# Mutating a nanobody against flagellar protein FlgN

The target was flagellar protein FlgN from Hahella.

Target sequence: MNTLEAQRCRLQEELALAEKELEELLRTPNPNKTMVNFYSDLLVRNRELIRMIDTHLSQSSHWITDRANSIAKLADGVA

Starting nanobody, numbered sequentially along its chain: DVQLVESGGGLVQPGGSLRLSCAASESLSEYLVMAWYRQGPGEQRELVAVIDLEGFTSYADSVKGRFTISRDNAKNMVYLLMSNLRPEDTAVYYCNRPTKPPWGQGTQVTVSS

Backbone model:
């Protein structure tokens, strides 16, 4: 199991929760400041972390795919 | 039907410290956000501290710098370390998911000289 993919999934779940809870909080009069700040910060942080993970996985995936294709060509004797 | 059991309360002098514990009957990995609340005599229940699964925290202004929330997902525990306690911290303390009834029995903290 890829630990980065598992972490990404967890960050997405937290992000979805935070979006829902923040929307509900902001509809109330005098929403709890601590909770508003908590979910607002969580949204910013998790979006940034997911972007960083996606960048890393994309770079690693391209390298792995290119390497696998190169090895497959050698195994088939094309070269 | 998760069960949350608070413990660790007691009588303490001003300036003292206590560590509250919250034991969950189910895996805490299913609870992305956990919080401590408190309710003083004749008061409404108020948020004290909140923590997400990654360990990021937020605190009510009244407890910042004195209280620390933490979680141990392997042991299904949430903690509240309370330092430099004041008489106004006297309350029943509850752990729960934010805004999710029902509430447990709580644990009484009394700060008195």
């Amino acid at each position: 199991m890829n630990t980065l993919e598992a972490q990404r999934c967890r960050l997405q779940e937290e992000l979805a929760l935070a979006e829902k809870e923040l929307e509900e909080l902001l509809r109330t009069p005098n929403p709890n400041k601590t909770m508003v700040n908590f979910y607002s910060d969580l949204l910013v942080r998790n979006r940034e972390l997911i972007r960083m993970i996606d960048t890393h996985l994309s770079q690693s995936s391209h390298w792995i795919t290119d390497r696998a294709n190169s090895i497959a060509k050698l195994a088939d004797g094309v070269a | 039907d998760v069960q949350l059991v608070e413990s660790g309360g007691g009588l303490v002098q001003p300036g003292g410290s206590l560590r509250l514990s919250c034991a969950a009957s189910e895996s805490l990995s299913e609870y992305l956000v956990m919080a401590w609340y408190r309710q003083g005599p004749g008061e409404q229940r108020e948020l004290v501290a909140v923590i997400d699964l990654e360990g990021f925290t937020s605190y009510a202004d009244s407890v910042k710098g004195r209280f620390t929330i933490s979680r141990d997902n392997a042991k299904n525990m949430v903690y509240l370390l309370m330092s430099n306690l004041r008489p106004e911290d006297t309350a029943v303390y509850y752990c729960n998911r934010p805004t999710k009834p029902p509430w447990g029995q709580g644990t009484q903290v009394t700060v008195s000289s």

Every structure and every effect on binding described here came from computation, and none was measured.

## Step 1: leucine 32 to phenylalanine, phenylalanine 56 to glutamate, serine 58 to asparagine

With these mutations, the predicted complex seemed far more loosely bound than the starting design. Originally, the binder's Leu32 in CDR1 lay against the target's Glu13, Glu14 and Leu17, while its Phe56 and Ser58 in CDR2 touched target Arg45 and Phe38, respectively. The variant had no reliable pose, so we could not single out a culprit.

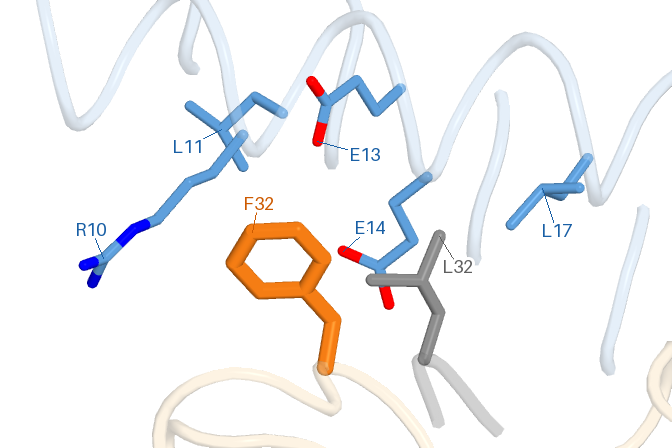
Leucine 32 to phenylalanine near target Glu13, Glu14 and Leu17, with the old side chain gray, the new one orange and target residues blue. Dashes in these pictures mark polar contacts in a single prediction; the text follows the consensus of the predictions, so the two can differ.

## Step 2: serine 58 to isoleucine, tyrosine 59 to glutamine, proline 98 to isoleucine

What this trio did, basically, was sharply reduce predicted binding. The binder's Ser58 had touched target Phe38, its Tyr59 had grazed target Thr34, and its Pro98 in CDR3 had rested on target Met35. Isoleucine might seem to suit such greasy partners, but the variant could not be placed with confidence.

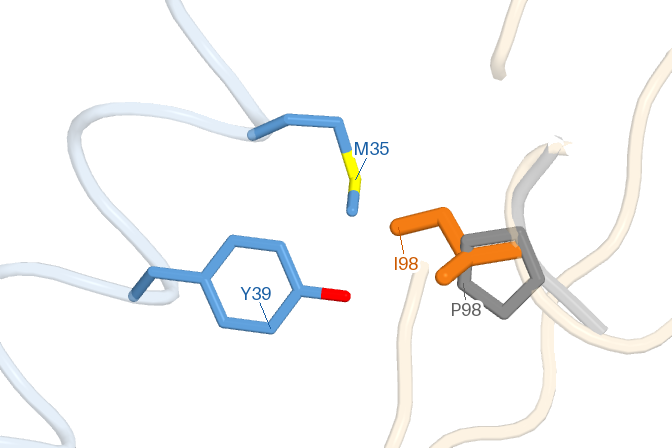
Proline 98 to isoleucine, laid onto the earlier pose, near target Met35 and Tyr39.

## Step 3: serine 58 to phenylalanine

In this model, the mutation appeared to leave the binder worse at binding the target. You might have hoped for ring stacking with target Phe38, which the serine had touched, yet no dependable pose emerged. Perhaps the spot had too little room for a ring.

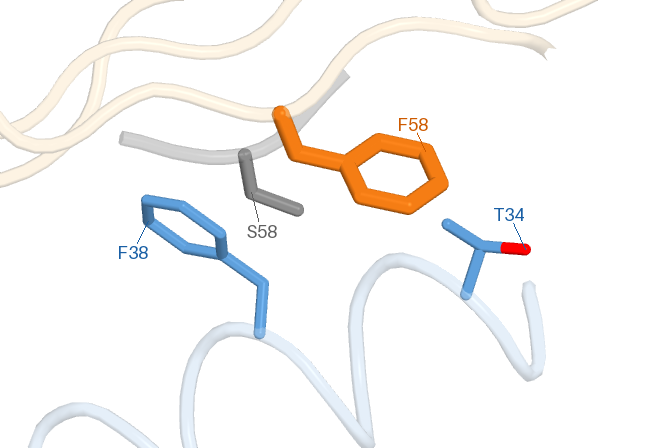
Serine 58 to phenylalanine near target Thr34 and Phe38.

## Step 4: glutamate 54 to glycine

With glycine here, the modelled complex seemed more tightly bound, and this became the current lead. The CDR2 glutamate had formed a salt bridge with target Arg10 and touched target Leu11, but it also sat near the negative charge of target Glu14. Glycine made no lasting contact.

Nearby, the binder's Asp52 drew away from that same Glu14. Its Leu32 traded target Glu13 for Ala18 and Leu42, and its Val33 reached target Tyr39. Relieving the repulsion and settling CDR1 onto nonpolar surface plausibly outweighed the lost salt bridge.

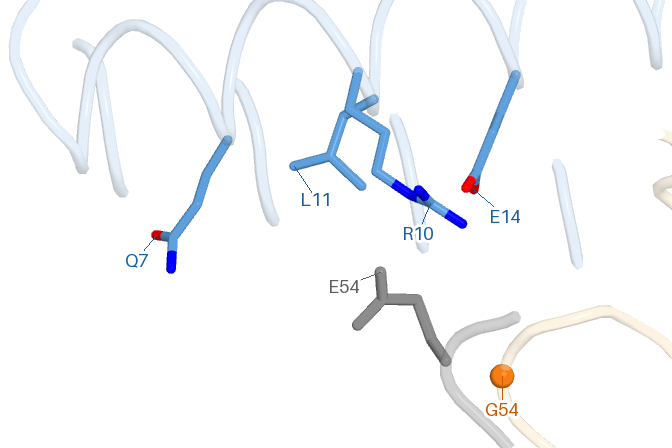
Glutamate 54 to glycine near target Arg10, Leu11 and Glu14.

## Step 5: tyrosine 59 to threonine, proline 98 to glycine, threonine 99 to leucine

These mutations cut predicted binding steeply relative to the current lead. Binder position 59 still only brushed target Thr34. In CDR3, Gly98 gave up the proline's contacts with target Met35 and Tyr39, while Leu99 lost the threonine's hydrogen bond to target Glu24 and merely skimmed Leu25. Replacing rigid proline with glycine may have loosened the loop, though that mutation was not tested alone.

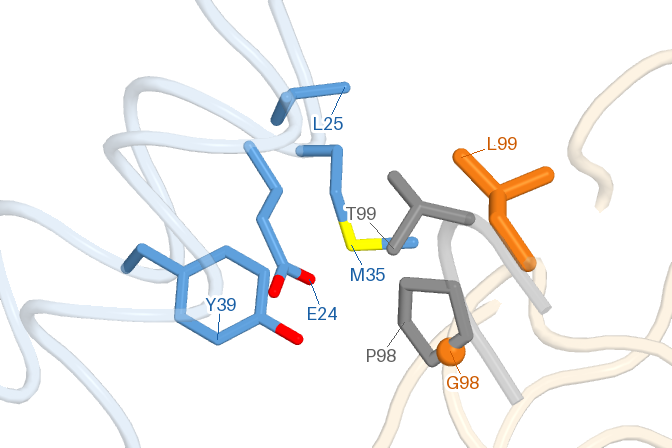
Threonine 99 to leucine and proline 98 to glycine near target Glu24, Leu25, Met35 and Tyr39.

## Step 6: leucine 32 to glutamine, valine 50 to aspartate, phenylalanine 56 to tyrosine

In the model, this set left the binder much worse at binding, with no trustworthy pose. In the current lead, Leu32 covered target Glu14, Leu17, Ala18 and Leu42, Val50 in CDR2 sat on target Met35 and Phe38, and Phe56 met target Arg45. Burying polar or charged groups against largely nonpolar surfaces is costly, which could explain the result.

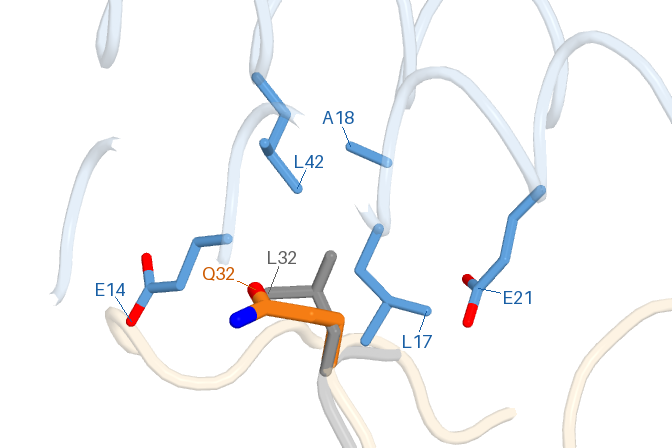
Leucine 32 to glutamine, laid onto the earlier pose, near target Leu17, Ala18 and Leu42.

## Step 7: leucine 32 to asparagine, valine 50 to methionine, threonine 99 to phenylalanine

With these three, the computed complex seemed far looser, and its arrangement was uncertain. Asparagine put an amide where the binder's leucine had met target Leu17 and Leu42. Methionine lengthened the side chain facing target Met35 and Phe38, and phenylalanine removed the hydroxyl available to target Glu24. Any of them might have contributed.

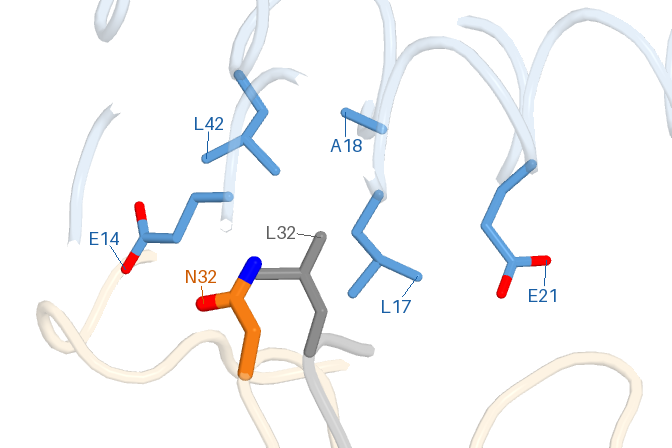
Leucine 32 to asparagine near target Leu17, Ala18 and Leu42.

## Step 8: tyrosine 31 to isoleucine, valine 33 to threonine, threonine 99 to leucine

What these mutations did was boost predicted binding, and all three passed into the current lead. In the binder's CDR1, position 31 made no stable contact before or after. Val33 had touched target Phe38 and Tyr39; threonine, similar in shape but carrying a hydroxyl, kept Phe38 and hydrogen-bonded to target Glu21.

The binder's Leu99 exchanged the threonine's hydrogen bond for packing along target Glu24, Leu25 and Thr28, while its Pro98 lost target Tyr39. That same leucine had hardly engaged in step 5, so its fit probably depended on its neighbors. The credit belonged to the set.

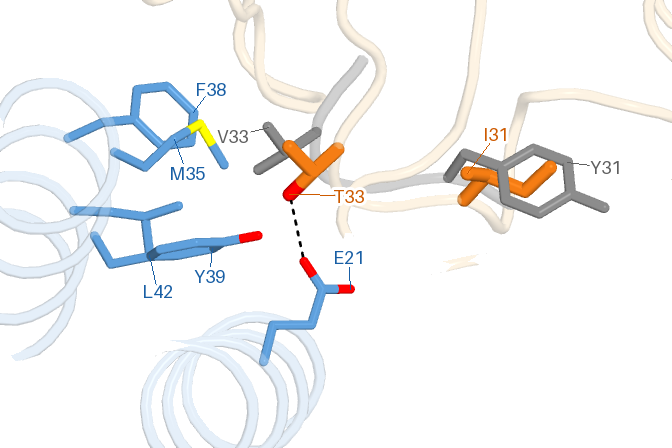
Valine 33 to threonine and tyrosine 31 to isoleucine near target Glu21, Phe38 and Tyr39.

## Step 9: leucine 32 to serine

In this model, serine appeared to leave the binder far worse at binding than the current lead. The leucine by now spanned target Glu14, Leu17, Ala18, Glu21 and Leu42, whereas serine reached only Leu17. The binder's Asp52 slipped off target Phe38 and back toward Glu14, and its Leu99 lost target Thr28, although its Phe56 gained target Phe38 and Asp41. This lone mutation suggested that the leucine anchored the interface.

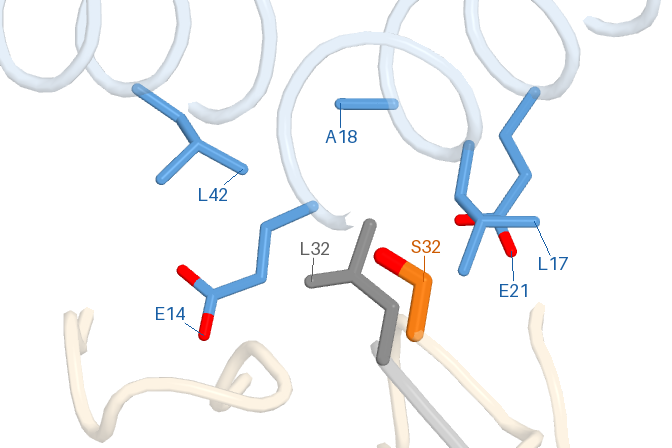
Leucine 32 to serine near target Glu14, Leu17, Ala18, Glu21 and Leu42.

## Step 10: aspartate 52 to leucine, tyrosine 59 to threonine, proline 98 to aspartate

With this combination, the predicted complex seemed much more weakly held and lacked a convincing pose. The binder's Asp52 had touched target Phe38 and Leu42 and formed a salt bridge with Arg45, while its Tyr59 was peripheral. Extra bulk at binder position 52, or a charge replacing the proline beside target Met35, could have been responsible.

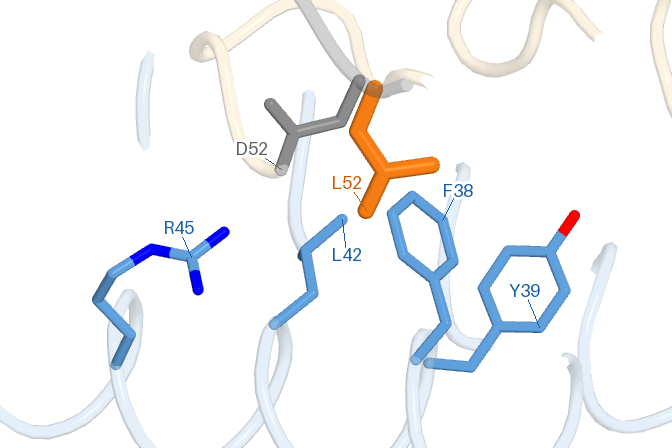
Aspartate 52 to leucine, laid onto the earlier pose, near target Phe38, Leu42 and Arg45.

## Step 11: leucine 32 to isoleucine, leucine 53 to arginine, serine 58 to arginine

The net effect here was to reduce predicted binding. Both binder arginines kept the old contacts and added salt bridges, Arg53 with target Glu14 and Arg58 with target Asp41, and the binder's Phe56 spread onto more of the target. But its Ile32 held only target Glu14 and Leu17, and its Leu99 lost target Thr28. Exposed salt bridges often earn little, and these may not have repaid the lost packing.

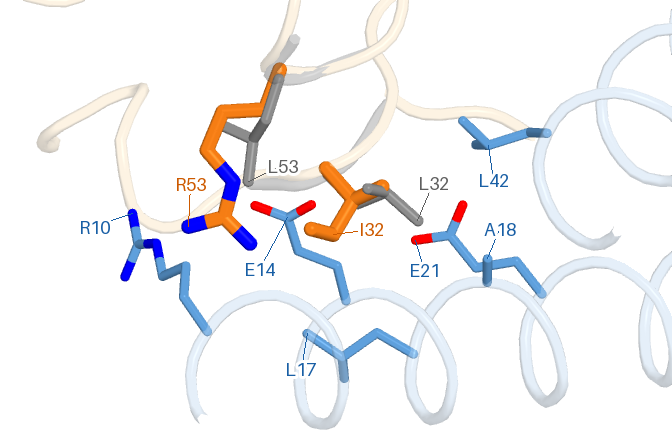
Leucine 32 to isoleucine and leucine 53 to arginine near target Glu14, Leu17 and Leu42.

## Step 12: threonine 33 to arginine

As modelled, arginine left the binder much poorer at binding, without a credible pose. The threonine had hydrogen-bonded to target Glu21 while touching Phe38. Arginine offered a complementary charge, but it was probably too long for a site that had accommodated valine and threonine.

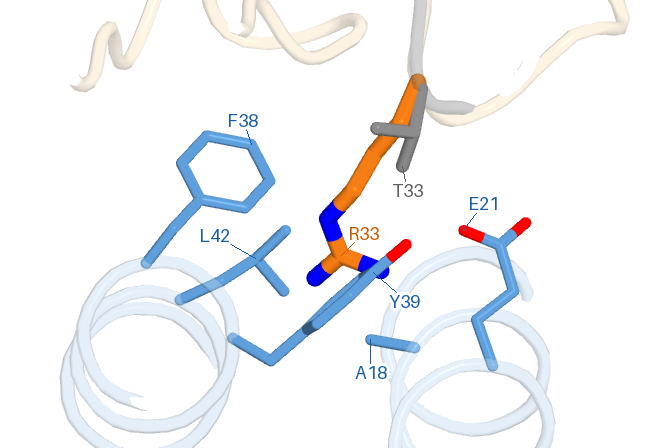
Threonine 33 to arginine, laid onto the earlier pose, near target Glu21, Phe38 and Tyr39.

## Step 13: valine 50 to lysine, isoleucine 51 to leucine, phenylalanine 56 to methionine

With these CDR2 mutations, the computed complex seemed far less tightly bound, and its geometry was unresolved. The binder's Ile51 had only grazed target Phe38, and its Phe56 had leaned on target Arg45. Lysine brought length and charge to where valine had fitted against target Met35 and Phe38, a plausible but unproven cause.

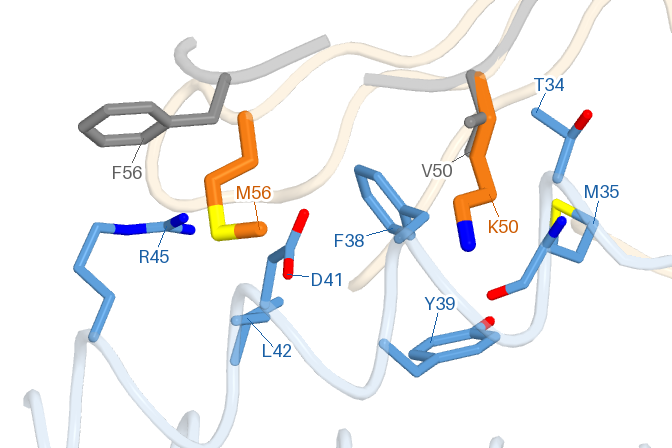
Valine 50 to lysine and phenylalanine 56 to methionine, laid onto the earlier pose, near target Met35, Phe38 and Arg45.

## Step 14: aspartate 52 to serine, leucine 53 to valine, proline 101 to threonine

What this set did was strengthen predicted binding, making it the current lead. The binder's Ser52 kept target Phe38 and Leu42 but gave up the salt bridge to Arg45. Its Val53 touched target Glu14 as leucine had, and its position 101 in CDR3 still had no persistent contact.

Meanwhile, the binder's Lys100 lost a salt bridge to target Glu24, and its Phe56 gained target Phe38, Asp41 and Leu42. That broader packing may have helped, though it also appeared in step 11 and so could not guarantee a gain.

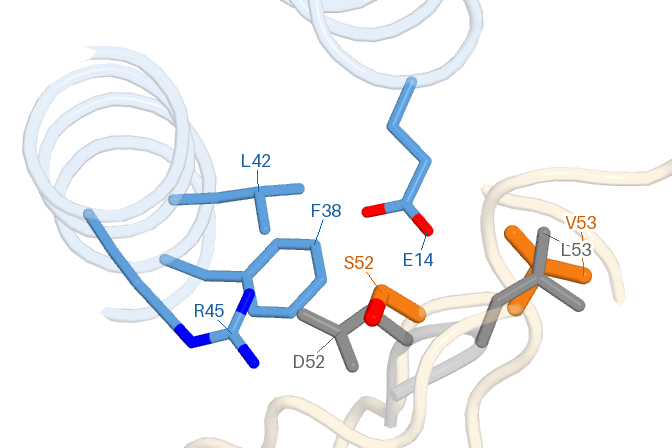
Aspartate 52 to serine and leucine 53 to valine near target Glu14, Phe38, Leu42 and Arg45.

## Step 15: leucine 32 to phenylalanine, phenylalanine 56 to asparagine, serine 58 to leucine

In this model, the binder appeared far worse at binding than the current lead. Its Phe32 kept the leucine's partners, adding target Tyr39 and a backbone hydrogen bond to Glu21, and its Leu58 added target Thr34. However, its Asn56 retained only target Leu42 and a hydrogen bond to Arg45. The binder's Thr33 gained a backbone hydrogen bond to target Glu21 but lost Phe38, its Ser52 lost target Leu42, and its Leu47 lost target Asn32. Thinner packing around the target's Phe38 may have outweighed the additions.

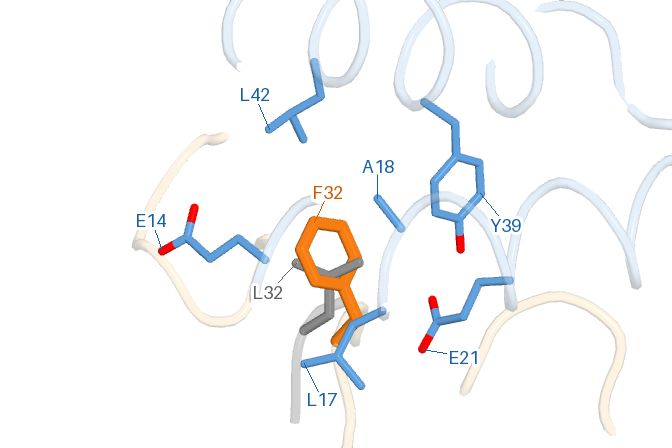
Leucine 32 to phenylalanine near target Leu17, Glu21, Tyr39 and Leu42.

## Step 16: isoleucine 51 to leucine, threonine 57 to serine, proline 98 to leucine

With these mutations, the predicted complex seemed much looser and could not be positioned reliably. The binder's Ile51 and Thr57 had scarcely reached target Phe38, whereas its Pro98 sat on target Met35. Every variant lacking that proline fared badly, hinting that its rigid ring mattered, although it was never replaced alone.

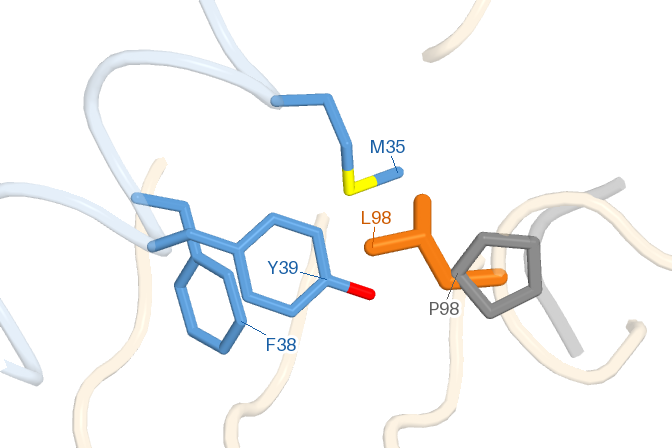
Proline 98 to leucine, laid onto the earlier pose, near target Met35, Phe38 and Tyr39.

## What this target wanted from a binder

The best design combined the mutations of steps 4, 8 and 14. It had a confidently modelled interface and was predicted to bind far better than the starting nanobody.

Final sequence: DVQLVESGGGLVQPGGSLRLSCAASESLSEILTMAWYRQGPGEQRELVAVISVGGFTSYADSVKGRFTISRDNAKNMVYLLMSNLRPEDTAVYYCNRPLKTPWGQGTQVTVSS

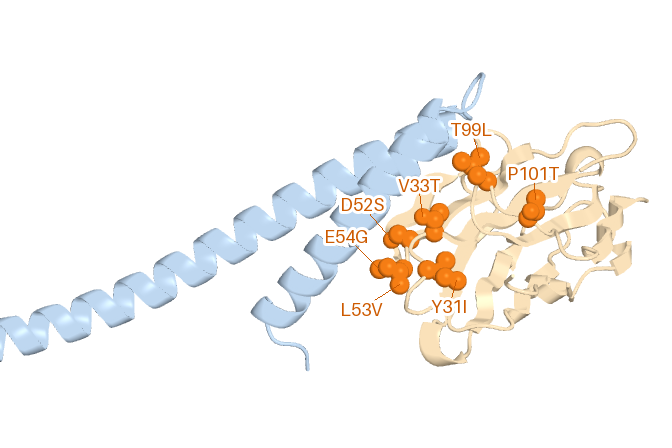
The whole final complex, with the target pale blue, the binder pale orange and side chains differing from the start as orange spheres.

The predictions favored close packing on the target's helices. On the binder, that meant leucine at 32 over target Leu17, Ala18 and Leu42, and a compact threonine at 33, ultimately hydrogen-bonded to target Glu21 and Tyr39. Around target Phe38, they favored small binder residues, Val50, Ser52 and Ser58, alongside the ring of Phe56. The binder's framework Leu47 and its Pro98 covered target Met35, and its Leu99 reached target Leu25.

The predictions argued against an acidic binder residue at 54 near target Glu14, bulk at 33 or 58, and shrinking Leu32. With less certainty, since other mutations came along, they also disfavored replacing Val50, Phe56 or Pro98. Salt bridges proved a poor guide: two improved designs gave some up, and a variant that added two was predicted to bind more weakly.